# Substitutions in a minibinder against pyruvate ferredoxin oxidoreductase

The target is pyruvate ferredoxin oxidoreductase from Gammaproteobacteria, possibly a single domain of it.

Target sequence: MSASERQLRLSGSGGQCLQLGAKVLADALALEGLYVAQSQAYEPTSRGGLSRSDLVACDGAVDYPLVTRLDYLMILDQVAAEVSRDLVHAGTVVLLDSEQVTSPPATAAAIYSLGFTEAARRVGNVRTANMVALGSLVEISHICAHETLENALARCLPARLLEVNLEAVREGRRMASGVVATPAKAIAER

Starting binder: MIEVEFILPPLNDKKSSITYYFPDGSWLKLENDPKGARIRLYAGEEYLEALFEMAQKLMEIFRQ

Modelled complex:
């Protein structure tokens, strides 16, 4: 973990609160002593279209704050499935929402295809799919402790929204436990 | 801790932002909009000069 940099993108469509998801993770990483840069671009025509928020985290100073090659890519809507192709490499780990991304990206990277939206419905609020996915990301990546993630969530959300989002994060952790990635080529051939 | 804000002319024609978060709870944010830009710093007074220098580096990224 020493001196290593990690680059992450949360992507999907507008209304999925990807900026909030990235902020929660950024706060968790900072609580664990990391330096974090968060960035996002707002497309003028993306009112329900493409949305993304990025993190660069390091145990030392972050020299360049924008992503250049992703360690982790989250895709929560089909509109975002192919837009990050130039940032993905064989070592990238991709998480995608199996319900919202019906045509997975063509990539050599390992893909975790999980039912984040379905799980959000089960916890009682479909709008928590970003938090389900975030919980799964942390379980798969081990980028921070789950306790720290939950603490960051409590710091970022008003009290009235906390309980359902905590349930969503915990469901994301549970559903990702023990899951094995599938190479994108293998998925496309099936 | 003290929050300081600087209002600037637009740095480019895009709407975007970059935020640095630090382990001690301080942060630095640069926001750009075609109508204007803003730097916000939240830190102990002894760190404000260093954060402002980082903000100037961020402005260069937006201007490219």
């Amino acid at each position: 973990m020493s001196a290593s940099e990690r680059q992450l993108r949360l992507s999907g469509s507008g209304g999925q609160c990807l900026q909030l998801g990235a902020k929660v993770l950024a706060d968790a990483l900072a609580l664990e002593g990391l330096y974090v840069a968060q960035s996002q671009a707002y497309e003028p025509t993306s009112r329900g279209g493409l949305s993304r928020s990025d993190l660069v985290a390091c145990d030392g100073a972050v020299d360049y704050p924008l992503v250049t090659r992703l360690d982790y890519l989250m895709i929560l809507d089909q509109v975002a499935a192919e837009v990050s192709r130039d940032l993905v490499h064989a070592g990238t780990v991709v998480l995608l929402d199996s319900e919202q991304v019906t045509s997975p990206p063509a990539t050599a990277a390992a893909i975790y295809s999980l039912g984040f939206t379905e799980a959000a419905r089960r916890v009682g609020n479909v709008r928590t799919a970003n938090m389900v996915a975030l919980g799964s990301l942390v379980e798969i990546s081990h980028i921070c402790a789950h306790e720290t993630l939950e603490n960051a969530l409590a710091r970022c959300l008003p009290a009235r929204l906390l309980e359902v989002n905590l349930e969503a994060v915990r469901e994301g952790r549970r559903m990702a436990s023990g899951v094995v990635a599938t190479p994108a080529k293998a998925i496309a051939e099936r | 801790m003290i929050e300081v804000e600087f209002i600037l002319p637009p740095l480019n024609d895009k709407k975007s932002s970059i935020t640095y978060y630090f382990p001690d709870g301080s942060w630095l944010k640069l926001e750009n909009d075609p109508k204007g830009a803003r730097i916000r710093l939240y830190a102990g007074e002894e760190y404000l000069e260093a954060l402002f220098e980082m903000a100037q580096k961020l402005m260069e990224i937006f201007r490219q």

All structures and binding effects described here are computed predictions, not measurements.

## Round 1

Problem: Binder loop residue K15 lies against target Y42, and their backbones hydrogen-bond. How does K15I compare with the starting design?

Solution: It ranks higher and becomes the baseline. I15 meets target L66 instead, while binder S16 takes up contact with Y42 and pairs with target Q40. The hydrophobic side chain may help the loop settle differently.

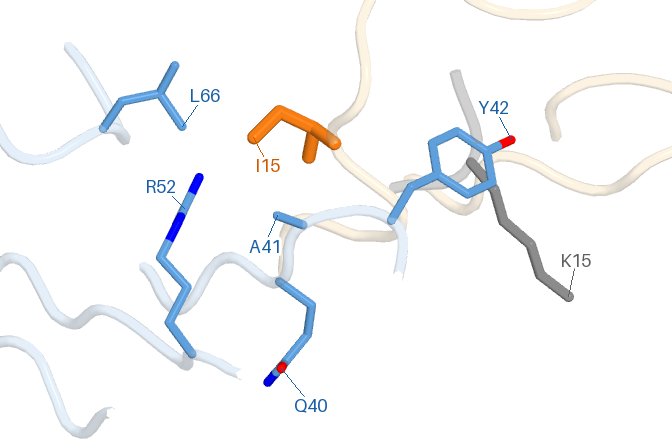
K15I near target Y42 and L66, with the old binder laid onto the new pose (old side chain gray, new orange, target residues blue). Dashes in these pictures mark polar contacts in a single prediction; some don't hold up in repeat predictions, and the text doesn't count them.

## Round 2

Problem: Binder strand residue I18 touches target S39, P65 and L66. What does I18V do?

Solution: The variant ranks higher and is kept. Of those contacts, only P65 remains. Valine still suits a strand, and its smaller size may ease the fit.

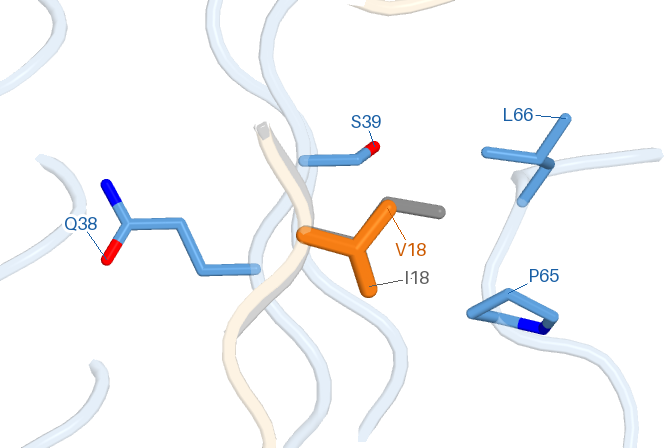
I18V beside target S39, P65 and L66.

## Round 3

Problem: Binder S17 pairs with the backbone of target Q40, and helix residue L58 grazes target P65. How does S17G + L58I fare?

Solution: It ranks far lower and is dropped. No reliable binding pose emerges. Glycine could loosen the strand and branched isoleucine could disturb the helix, but their effects cannot be separated.

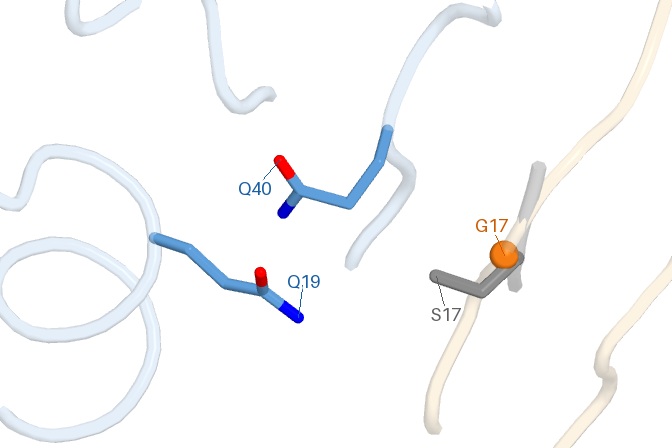
S17G near target Q19 and Q40, with the variant laid onto the earlier design's pose.

## Round 4

Problem: Binder helix residue M54 brushes target V62. What follows from M54K?

Solution: The ranking is about level, so the baseline stays. K54 hydrogen-bonds to the V62 backbone and forms a salt bridge with target D63. The cost of taking these polar groups out of water may offset the gain.

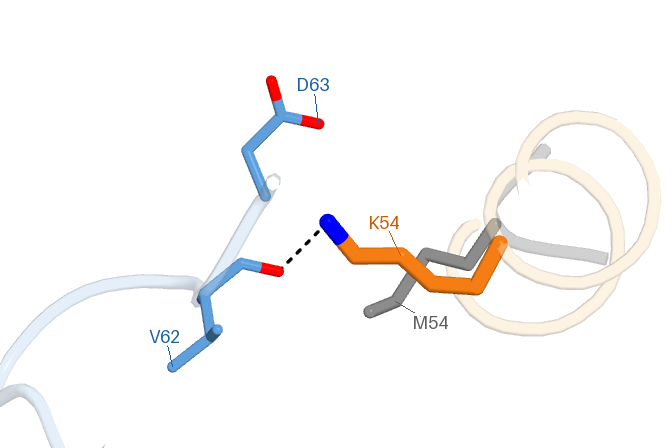
M54K beside target V62 and D63.

## Round 5

Problem: Binder loop residue D13 rests against target Y42, and M54 still brushes target V62. What about D13M + M54K?

Solution: The pair ranks higher, and both are carried forward. M13 only grazes Y42, which gains a hydrogen bond from binder N32. K54 bonds to the V62 backbone, and binder S16 adds a bond to target Q40. Since M54K alone was neutral, D13M probably contributes, alone or together with the lysine.

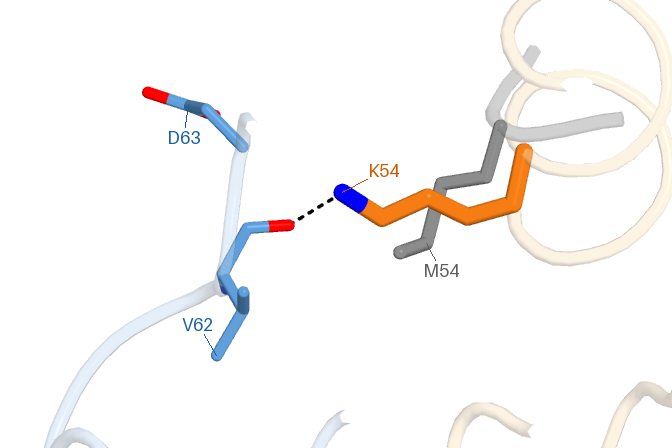
M54K, as part of the pair, beside target V62 and D63.

## Round 6

Problem: Binder G44 sits in a loop with no lasting target contact. Does G44P matter?

Solution: It ranks higher and joins the baseline. P44 also stays clear of the target, but binder L58 now rests against target P65. Proline may stiffen the loop and steady the helix.

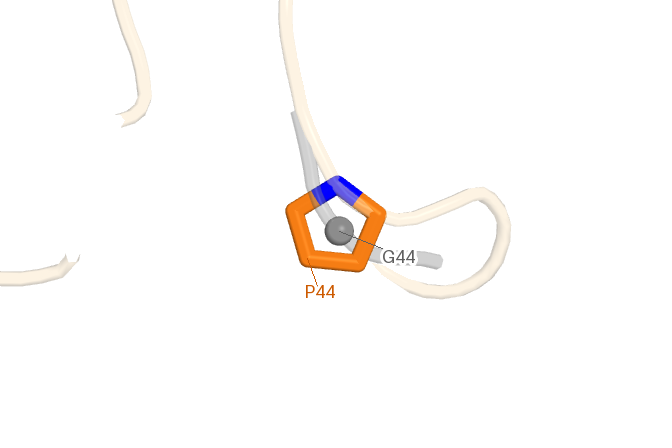
G44P, with no target residue close enough to draw.

## Round 7

Problem: Binder K14 grazes target Y42, S16 bonds to target Q40 and touches Y42, and F62 contacts target L66. How does K14G + S16E + F62L compare?

Solution: Together they rank higher and form the new baseline. G14 and L62 keep their predecessors' contacts. E16 keeps the backbone pairing, lies along Q40 and Y42, and hydrogen-bonds to the backbone of target E43. Binder I15 gains contact with target S39 and Q40 and a backbone bond to Y42. The region seems better seated, though no single substitution can be credited.

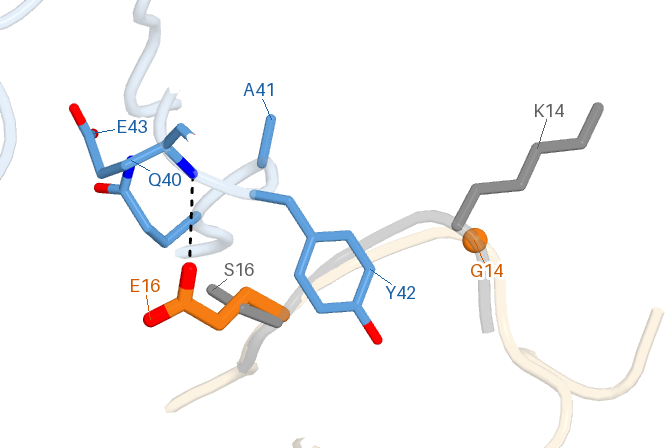
S16E and K14G near target Q40, Y42 and E43.

## Round 8

Problem: Binder E16 engages target Q40, Y42 and E43. Binder Y20 covers target A37, V62 and P65 and bonds to the D63 backbone, while Y21 meets target A26, V36 and Q38. What does E16D + Y20T + Y21M do?

Solution: This variant ranks far lower, lacks a dependable pose and is discarded. Removing both aromatic rings may strip too much packing from the strand, though this round cannot assign blame.

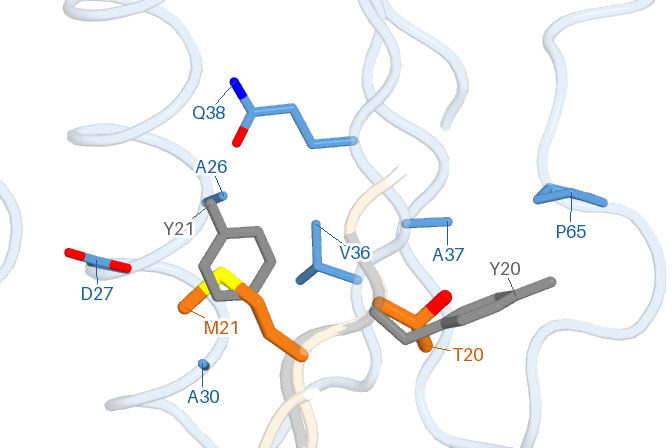
Y21M and Y20T near target A26, V36, A37, Q38 and P65.

## Round 9

Problem: Binder helix residue Q56 makes no steady contact with the target. What is the effect of Q56E?

Solution: It ranks lower and is not kept. E56 makes none either, yet binder I15 exchanges its contacts with target S39, Q40 and Y42 for L66. The contacts do not explain how the added charge causes this.

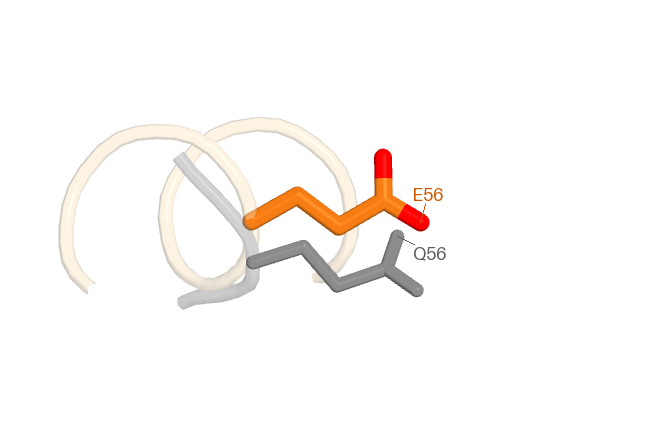
Q56E, with no target residue close enough to draw.

## Round 10

Problem: Binder E16 lies along target Q40 and Y42 and bonds to the E43 backbone. How does E16Q fare?

Solution: The amide ranks lower, so glutamate stays. Q16 keeps the Q40 and Y42 contacts but loses the E43 bond, and binder I15 again loses its baseline contacts. A carboxylate is probably the better acceptor for that backbone NH.

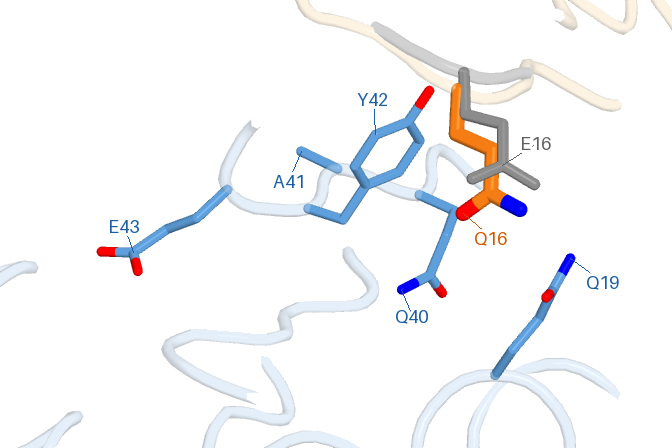
E16Q beside target Q40, Y42 and E43.

## Round 11

Problem: Binder Y21 lies against target A26, V36 and Q38, hydrogen-bonding to Q38 and the V36 backbone. Where does Y21L land?

Solution: It ranks lower and is set aside. L21 keeps the backbone pairing and touches target A26 and A30, but loses Q38, and binder I15 shifts again. Leucine apparently cannot replace tyrosine's broad ring and hydroxyl.

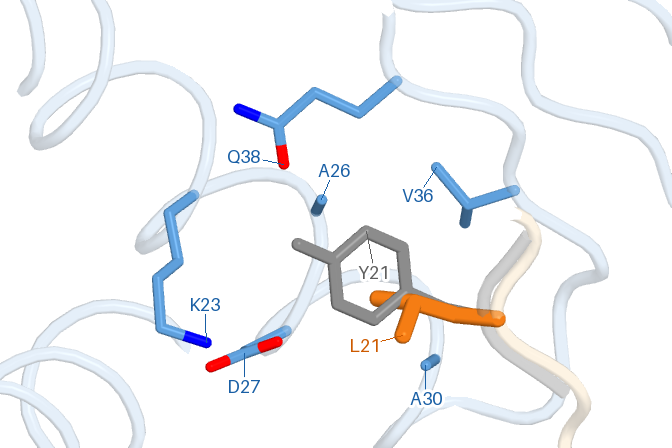
Y21L near target A26, A30, V36 and Q38.

## Round 12

Problem: Binder M13 brushes target Y42, and helix residue I61 rests against target Y64. What comes of M13Y + I61H?

Solution: The pair ranks far lower, leaving the baseline unchanged. H61 still touches Y64, Y13 has no lasting target contact, and binder I15 loses its hold. Polar histidine may suit this hydrophobic patch poorly, but either substitution could be responsible.

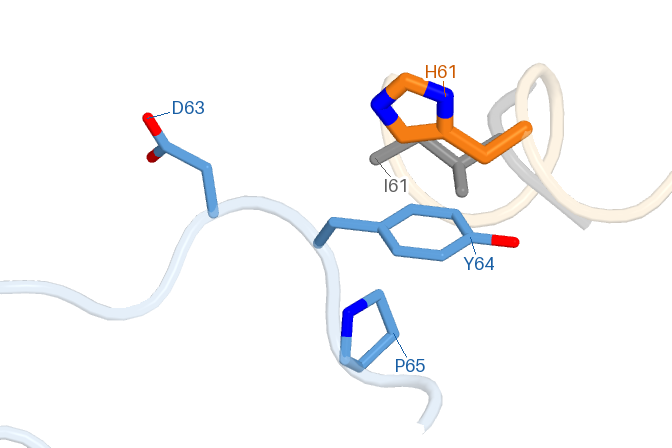
I61H near target D63, Y64 and P65.

## Round 13

Problem: Binder K54 bonds to the backbone of target V62 and forms a salt bridge with target D63. What does K54G do?

Solution: Glycine ranks far lower and is rejected. Both interactions vanish, as does binder Y20's bond to the D63 backbone. Because methionine and lysine ranked alike, lost side-chain bulk and a weakened helix probably matter more than lost charge.

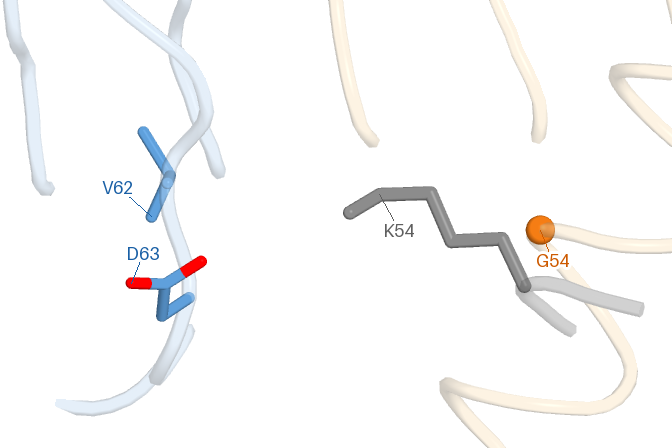
K54G beside target V62 and D63.

## Round 14

Problem: Binder E16 reaches target E43, Y21 spans target A26, V36 and Q38, and L58 contacts target P65. How does E16D + Y21I + L58V compare?

Solution: It ranks lower, and none is kept. D16 bonds to the backbone of target Y42 instead of E43, I21 loses Q38, and V58 only skims P65. Binder I15 also loses its contacts. The shorter side chains seem to lack reach, though their individual costs are unknown.

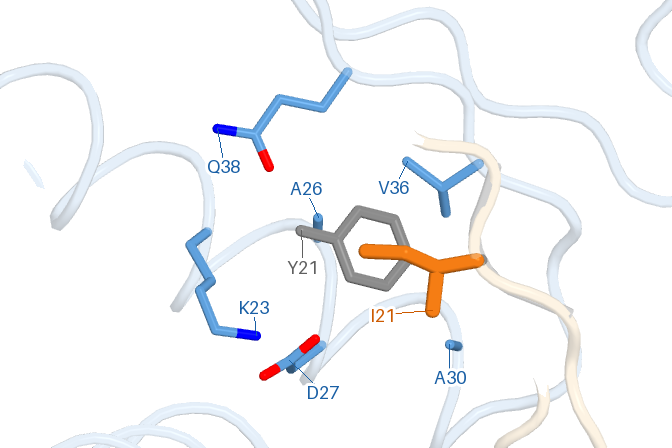
Y21I near target A26, V36 and Q38.

## Round 15

Problem: Binder K54 engages target V62 and D63. What happens with K54Y?

Solution: Tyrosine ranks lower, so lysine remains. Y54 merely brushes V62, the salt bridge disappears, and binder I15's contacts go too. A rigid ring may fit here less well than flexible lysine or methionine.

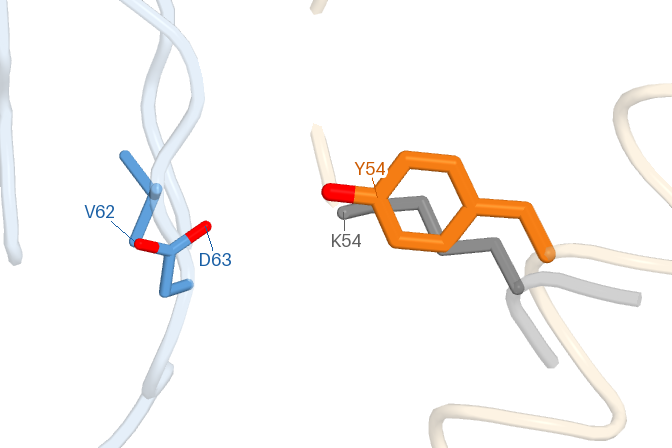
K54Y beside target V62 and D63.

## Round 16

Problem: Binder Y20 covers target A37, V62 and P65 and bonds to the D63 backbone. How does Y20T fare alone?

Solution: It ranks far lower, with no trustworthy pose, and is dropped. Threonine is probably too short to fill this hydrophobic site. This substitution alone could account for the result in round 8.

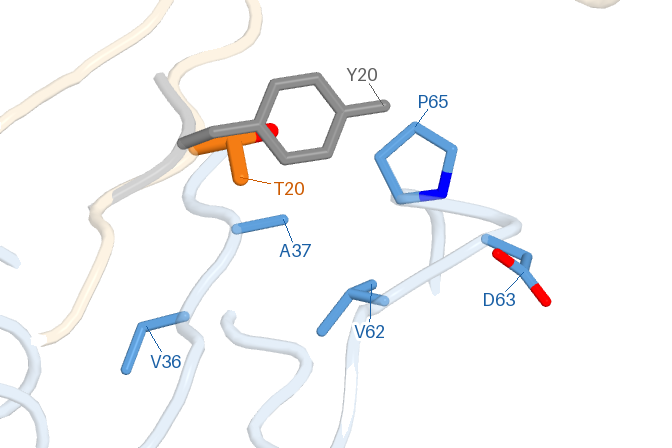
Y20T near target A37, V62, D63 and P65.

## What this target wants from a binder

The best design is the baseline from round 7, which ranks far higher than the start and has a confidently predicted interface. It carries D13M + K14G + K15I + S16E + I18V + G44P + M54K + F62L.

Final binder: MIEVEFILPPLNMGIESVTYYFPDGSWLKLENDPKGARIRLYAPEEYLEALFEKAQKLMEILRQ

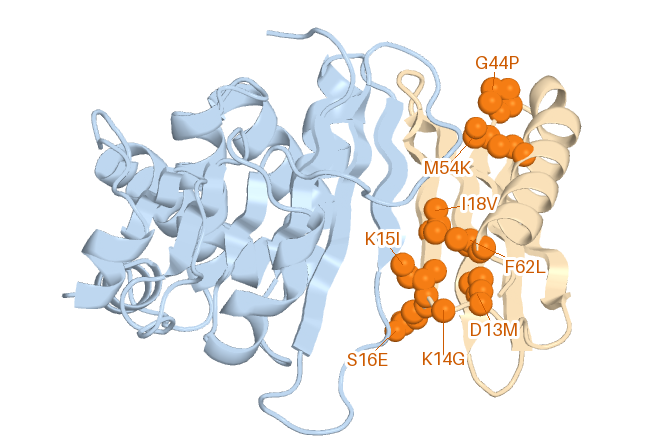
The final complex, with the target pale blue, the binder pale orange and the side chains that differ from the start as orange spheres.

The predictions favor a binder strand, residues 16 to 21, that pairs with the backbone of target V36, Q38 and Q40. Along it they prefer glutamate at 16 to reach the target E43 backbone and compact valine at 18 against target P65. They favor tyrosine at 20, over target A37, V62 and P65, and at 21, against target A26 and Q38. Just before the strand, isoleucine suits position 15.

On the binder helix, they favor a long, flexible side chain at 54, near target V62 and D63. Hydrophobic L58, I61 and L62 cover target P65, Y64 and L66, respectively. Away from the interface, proline at 44 helps.

The predictions argue most strongly against threonine at 20 and glycine at 54, and also against glutamine at 16, leucine at 21, tyrosine at 54 and glutamate at 56. S17G + L58I and M13Y + I61H fare badly as pairs, with individual blame unresolved.